Side-chain changes in a minibinder against a C-type lysozyme inhibitor domain

The target is a C-type lysozyme inhibitor domain-containing protein from Alphaproteobacteria, and the sequence shown may be one domain of it. The site spans several strands and their neighbouring loops.

Target sequence: MFTRGLVFLSLALSTPALAATELADQATGAVYVLSDAVDGKVLLTSKADGGTDAYVLSQDTCYATHPIYGVGAWQAVDGGWRVMVQGTQILSFKGPAPLQNPACVPQ

Starting design, a helical minibinder of 94 residues: MREEIREIVDRLNEKLESGDYDSEEAQEVKAEAFEILWNNPEAMEEYKELWKEAYKLRDFEANAESLAEAIDLMHKLQLKLLAEVLEKILEENQ

The predicted pose of the binder on its target:
Amino acid sequence: MFTRGLVFLSLALSTPALAATELADQATGAVYVLSDAVDGKVLLTSKADGGTDAYVLSQDTCYATHPIYGVGAWQAVDGGWRVMVQGTQILSFKGPAPLQNPACVPQ
Amino acid sequence: MREEIREIVDRLNEKLESGDYDSEEAQEVKAEAFEILWNNPEAMEEYKELWKEAYKLRDFEANAESLAEAIDLMHKLQLKLLAEVLEKILEENQ
């Protein structure tokens, strides 16, 4: 709904400030956009290539599912949160995780 | 290997037929499928190409009515393409 409406609502504000949160990966500076949460899920999408570089984050399972990298995990860590795939940290962000589950932490 | 891949394909198809695209069980079978692909670089490259082409044709964000639908379509497409590529591995290794 909202992504389809951006062009239509161009007169609402000079910028389409949909309250989307932008985050920068701590290692590379790559910018990602967090969606609102829906049914315990959040979409984390690369600003550079949102069609193929995106993660669906799940609150209940701790999964971070990527179209190409497969099924990884998001985890709360000290001072931030991260995405792990096959034991490798792929992304790291400052601030609170976008979902909350005490089980979604490093083992 | 052949028996494991066949079992994974059957489970992927079960999720597609039942409409269960994003449950914990559905994600676990995807993880098993990706493990096969990570150990088969040619199949992994084919999967990547199929994903990119399918995503362009569907225009994922423009066609979804909501964020929830976009997530659902992404999960569904992933299950479908993983099953397709794994089936080709089975056919090639007869």

All structures and outcomes here are computed, and none is measured in an experiment. Each mutant alters the current lead, meaning the best binder so far, which at first is the starting design.

1. Say we engineer p.Asp22Asn + p.Lys48Phe into the binder. Gain, loss, or no real change in predicted binding? Prediction: a large loss. In the current lead, Asp22 forms a salt bridge from a loop to target Lys41, and Lys48 in helix 3 rests against target Ile68. The mutant cannot be placed reliably on the target, so its contacts are unknown, and neither change can be singled out.

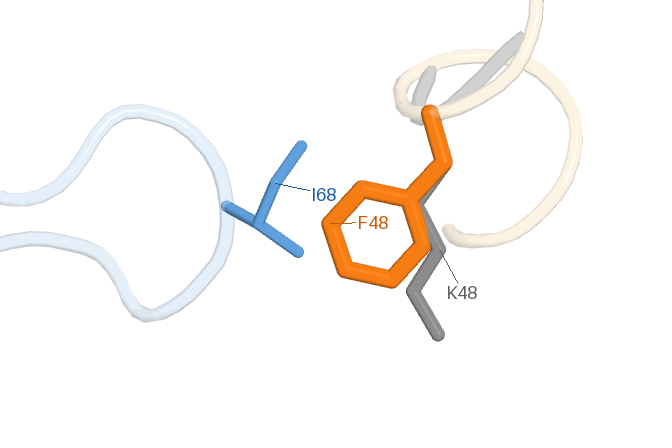
Close-up of p.Lys48Phe with target Ile68, the mutant laid onto the earlier design's pose, with the old side chain gray, the new one orange and the target blue. These views use one predicted model apiece and draw its polar contacts as dashes; the description keeps to bonds found in a majority of the models.

2. Is the p.Asp22Pro mutant expected to bind less well than the current lead? Prediction: yes, far less well. Proline only grazes target Lys41 and cannot form the salt bridge. Binder Tyr47 also loses contact with target Ile68, and binder Gln78 its hydrogen bond to the backbone of target Pro67. The missing charge is a likely cause, though proline may also distort the loop.

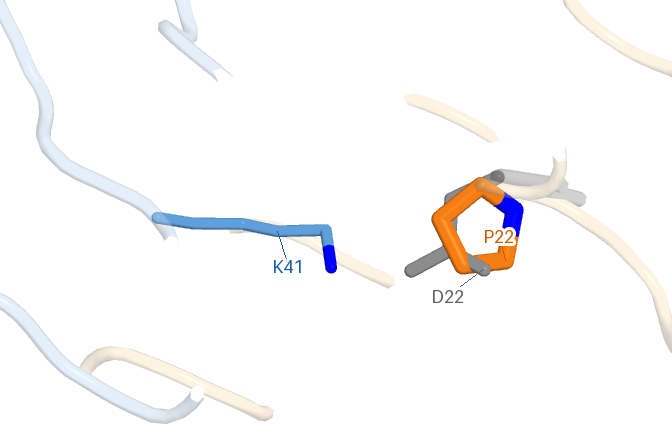
The p.Asp22Pro change beside target Lys41.

3. Does the p.Glu35Ala mutant lose modelled affinity? Prediction: no, affinity is preserved. Glu35 in helix 2 only brushes target Gln86, and alanine makes no lasting contact, so there is apparently little to lose.

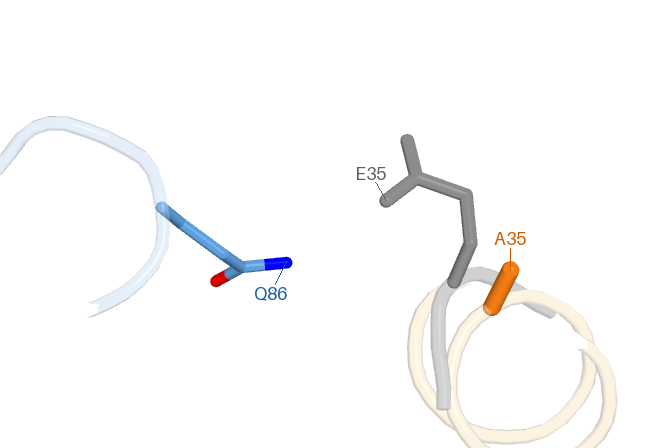
The p.Glu35Ala change near target Gln86.

4. Suppose the binder carries p.Tyr55Phe. Does predicted binding rise, fall or hold? Prediction: no real change. Either ring lies against target Gly51 from helix 3, which suggests that the tyrosine hydroxyl is dispensable.

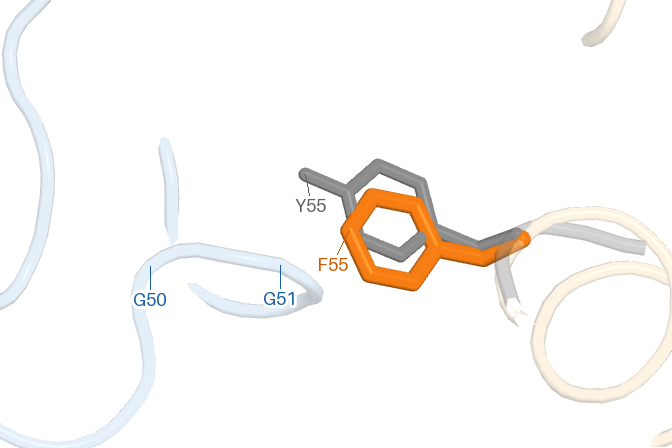
The p.Tyr55Phe change with target Gly50 and Gly51.

5. Is the p.Ile71Val mutant predicted to bind less well than the current lead? Prediction: yes, much less well. Ile71 in helix 4 touches both Lys41 and Val56 on the target's strands, whereas valine, one carbon smaller, reaches only Val56. The extra reach probably completes a snug fit against the hydrocarbon part of the lysine.

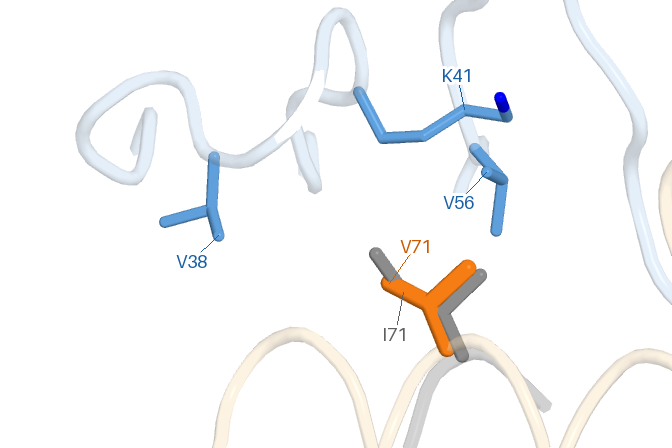
The p.Ile71Val change among target Val38, Lys41 and Val56.

6. Does p.Ala31Gly + p.Leu67Val cost the binder computed affinity? Prediction: no, it stays about level. In helix 2, glycine keeps only a trace of alanine's contact with target Val71. In helix 4, valine retains leucine's contacts with target Ser35 and Val38 but misses Leu43. Binder Gln78 also loses its hydrogen bond to the backbone of target Pro67. The contacts do not explain why these losses are tolerated.

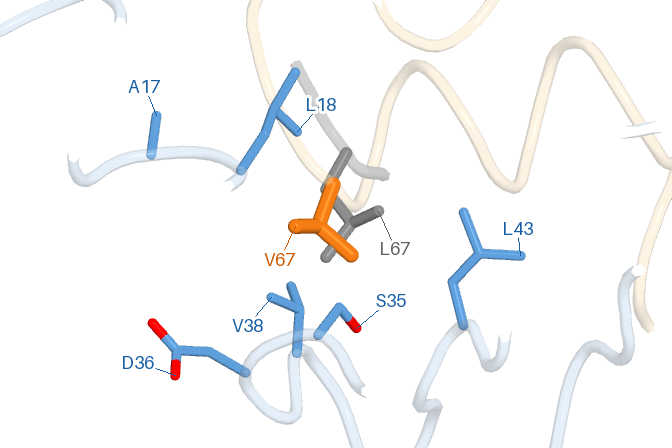
The p.Leu67Val change with target residues including Ser35, Val38 and Leu43.

7. Say we introduce p.Trp38Tyr. Gain, loss, or no real change in modelled binding? Prediction: no real change. Trp38 in helix 2 lies against target Val85 and Gln86. Tyrosine keeps Gln86 and trades Val85 for target Tyr69, whose backbone it hydrogen-bonds. Elsewhere, binder Tyr55 meets target Thr52 while binder Met44 leaves target Ile68, so gains and losses may cancel.

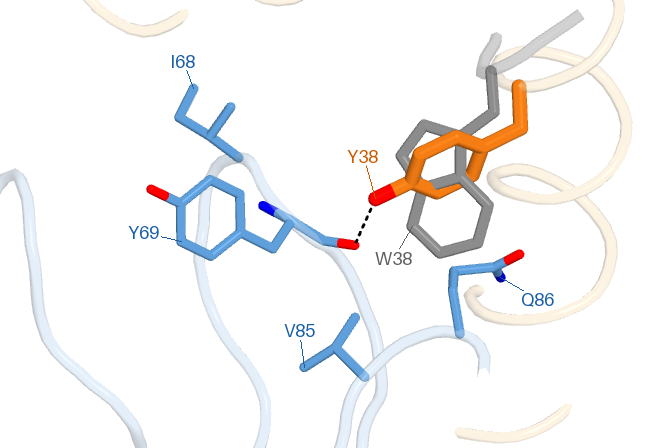
The p.Trp38Tyr change with target Ile68, Tyr69, Val85 and Gln86.

8. Should we expect p.Gln27Phe + p.Ile71His to weaken binding relative to the current lead? Prediction: yes, severely. Gln27 in helix 2 sits against target Tyr63 and Val71 and hydrogen-bonds to target Thr65, while binder Ile71 meets target Lys41 and Val56. No dependable arrangement emerges for the mutant. Phenylalanine cannot supply that hydrogen bond, and histidine is more polar than isoleucine, so either or both could be responsible.

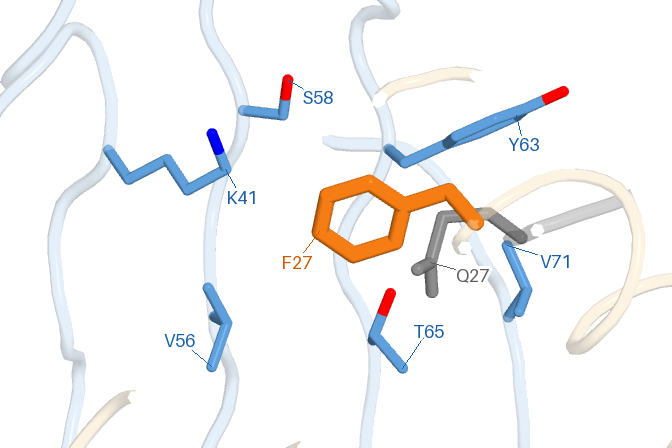
The p.Gln27Phe change with target residues including Tyr63, Thr65 and Val71.

9. Does the p.Glu24Arg + p.Gln27Glu mutant lose predicted affinity? Prediction: no, it gains affinity. In helix 2, Arg24 keeps the contacts with target Thr61 and Tyr63 and adds a hydrogen bond to the backbone of target Asp60. Binder Glu27 preserves glutamine's interactions and now also presses against target Thr65. These additions seem to outweigh a lost hydrogen bond between binder Gln78 and the backbone of target Pro67, though neither change can take sole credit. Both are carried forward in the current lead.

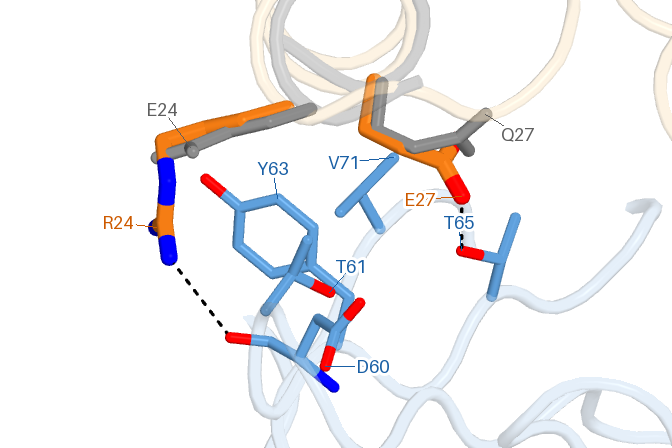
The p.Glu24Arg + p.Gln27Glu changes with target Asp60, Thr61, Tyr63, Thr65 and Val71.

10. Say we build in p.Tyr47His. Is the computed effect on binding a gain, a loss, or neither? Prediction: a large loss. Tyr47 in helix 3 covers target Pro67 and Ile68 and hydrogen-bonds to that proline's backbone; histidine keeps only the bond. The binder shifts, and its Arg24, Glu27 and Met44 lose packing against target Tyr63, Thr65 and Ile68, respectively. New contacts from binder Phe34 and Tyr55 do not compensate, suggesting that the larger ring helps seat the whole interface.

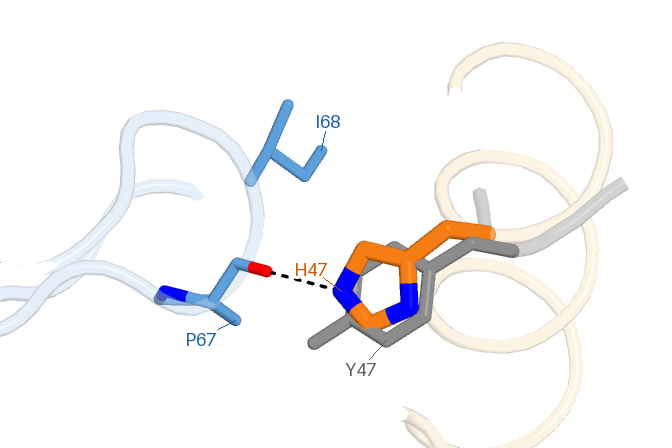
The p.Tyr47His change beside target Pro67 and Ile68.

11. Is the p.Arg24Asp mutant expected to bind less well than the current lead? Prediction: yes, less well. Aspartate loses the hydrogen bond to the backbone of target Asp60 and scarcely reaches target Thr61 and Tyr63. It is probably too short, and its charge may be unwelcome near another aspartate.

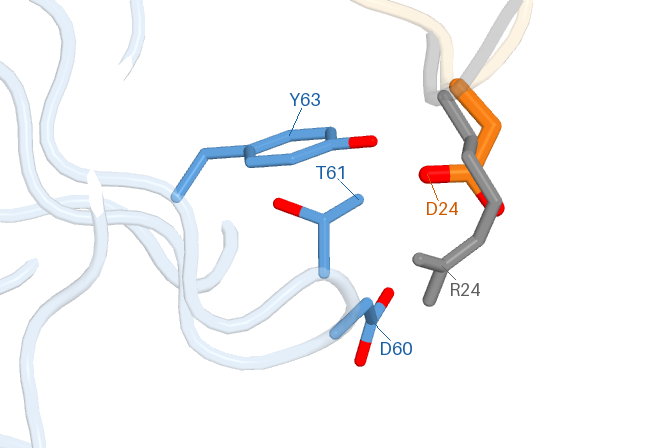
The p.Arg24Asp change with target Asp60, Thr61 and Tyr63.

12. Does p.Phe60Ile lower modelled affinity? Prediction: no, affinity is preserved. Neither side chain makes a stable contact with the target from this position in helix 3, which fits the neutral result.

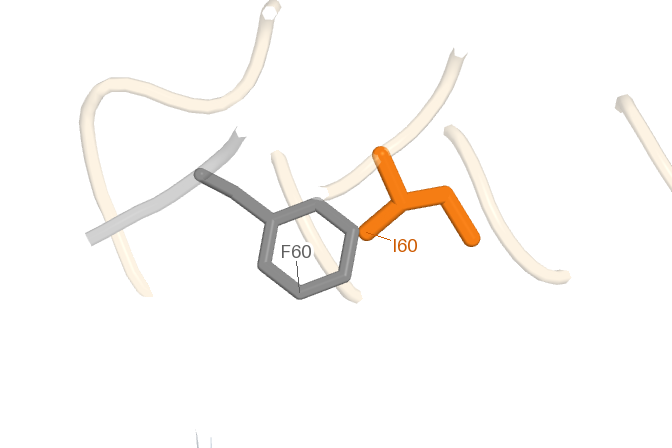
The p.Phe60Ile change, with the old binder laid onto the new pose and no target residue close enough to draw.

13. Suppose we make p.Glu61Gln. Gain, loss, or no real change in predicted binding? Prediction: no real change. Charged or neutral, this helix 3 residue has no lasting partner on the target. The binder shifts, losing its Tyr47 packing against target Pro67 and a hydrogen bond from its Trp51 to the backbone of target Gly51. The contacts explain neither the shift nor its lack of cost.

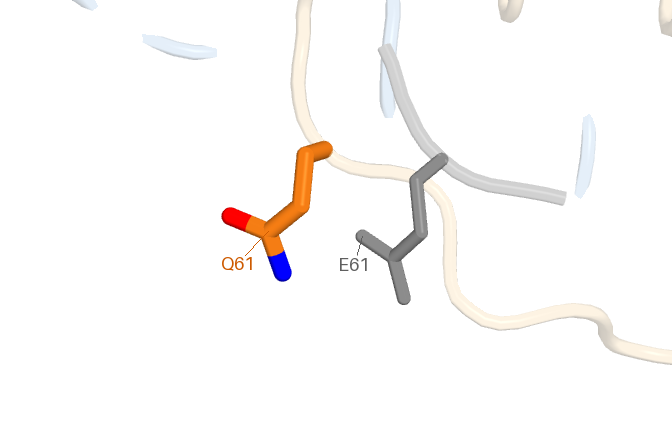
The p.Glu61Gln change, with the old binder overlaid on the new pose and no target residue in range.

14. Is the p.Phe60Tyr mutant predicted to bind less well than the current lead? Prediction: no, about as well. Like phenylalanine and isoleucine here, tyrosine finds no regular target contact. The binder moves, and its Trp51 again loses the bond to target Gly51 without evident penalty.

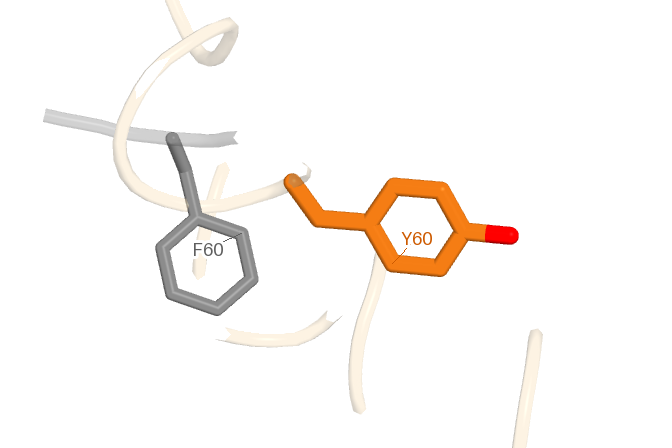
The p.Phe60Tyr change, with the old binder placed on the new pose and no target residue nearby.

15. Does the p.Gln78Met mutant lose computed affinity? Prediction: no, it gains affinity. Gln78 in helix 4 hydrogen-bonds to the backbone of target His66. Methionine gives up that bond and nestles against target Thr65, His66 and Pro67 as the binder shifts. A flexible nonpolar chain plausibly fills this spot better and is cheaper to bury than an amide. The change is carried forward in the current lead.

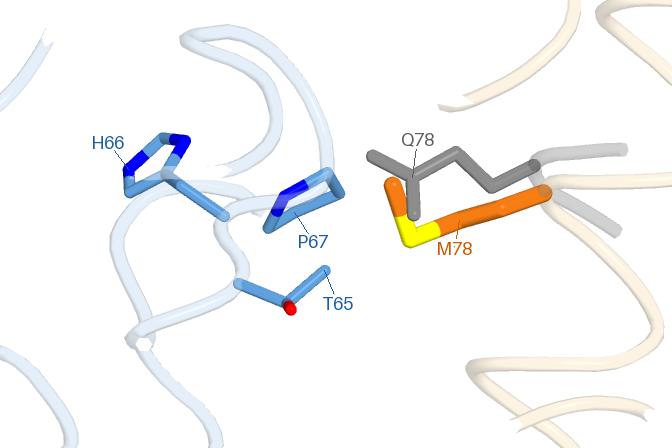
The p.Gln78Met change with target Thr65, His66 and Pro67.

16. Say we engineer p.Trp38Arg into the binder. Does modelled binding improve, decline or hold? Prediction: it holds. Arginine keeps tryptophan's contact with target Gln86 and adds hydrogen bonds to that residue and to the backbone of target Tyr69. These may merely replace bonds to water.

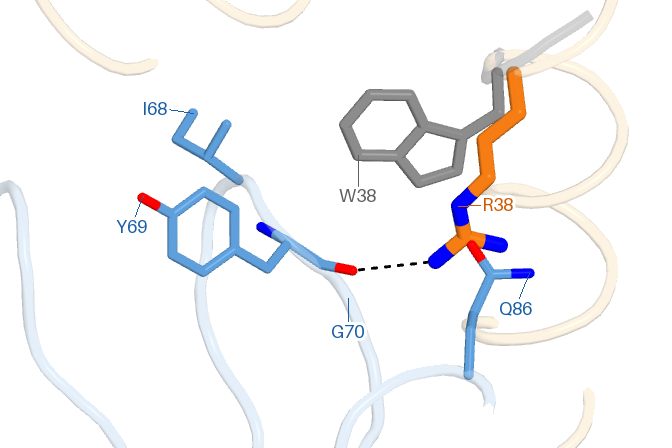
The p.Trp38Arg change with target Ile68, Tyr69, Gly70 and Gln86.

17. Is the p.His75Phe mutant expected to bind less well than the current lead? Prediction: no, just as well. His75 in helix 4 touches target Thr65, and phenylalanine additionally reaches target Lys41 and Val56. Why the broader packing brings no benefit is unclear from the contacts.

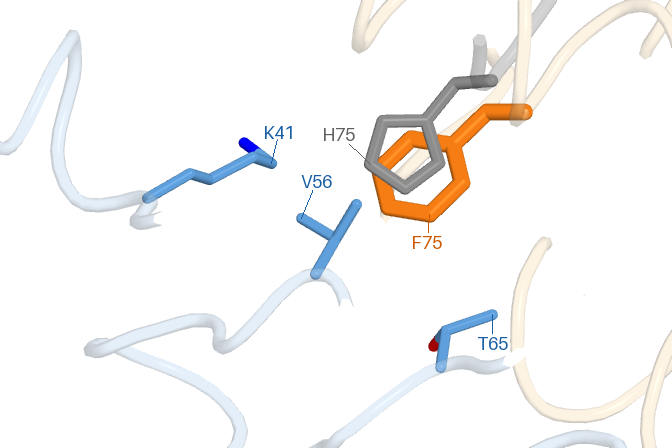
The p.His75Phe change among target Lys41, Val56 and Thr65.

18. Does p.Trp51Phe reduce predicted affinity? Prediction: no, affinity is preserved. From helix 3, both rings lean on target Pro67 and Ile68. Phenylalanine drops the hydrogen bond to the backbone of target Gly51 and picks up contact with target Thr52, suggesting that packing matters more here than that bond.

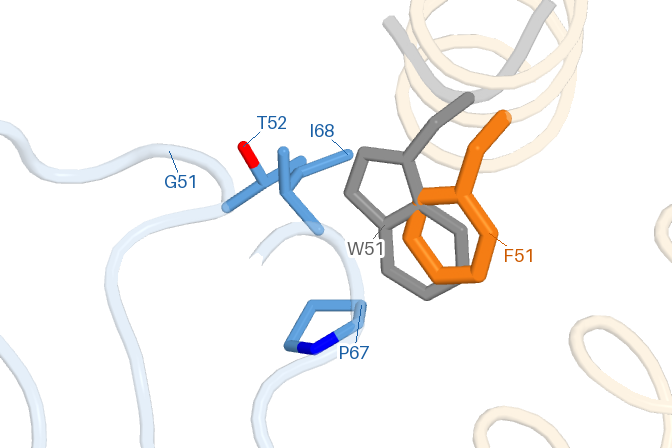
The p.Trp51Phe change with target Gly51, Thr52, Pro67 and Ile68.

The best design overall is mutant 15, carrying p.Glu24Arg + p.Gln27Glu + p.Gln78Met. It is predicted to bind far better than the starting design, and its interface is modelled with confidence.

Final sequence: MREEIREIVDRLNEKLESGDYDSREAEEVKAEAFEILWNNPEAMEEYKELWKEAYKLRDFEANAESLAEAIDLMHKLMLKLLAEVLEKILEENQ

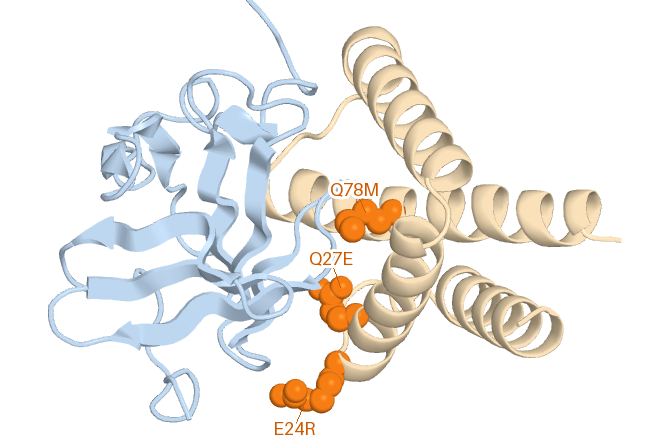
The whole final complex, with the target pale blue, the binder pale orange and the side chains that differ from the start as orange spheres.

The predictions favor a binder that packs closely along the target from Thr65 to Ile68, with tyrosine at binder position 47, methionine at 78 and an aromatic ring at 51. Around target Lys41 and Val56, they favor isoleucine at binder position 71 and a salt-bridging aspartate at 22. Facing target Asp60, Thr61, Tyr63 and Thr65, they prefer arginine at binder position 24 together with glutamate at 27.

They argue against shortening binder Ile71, or placing histidine at 47, aspartate at 24 or proline at 22. Binder positions 35, 38, 55, 60, 61 and 75 tolerate the replacements tried, as do 31 and 67 changed together, and extra hydrogen bonds or contacts alone do not guarantee better predicted binding.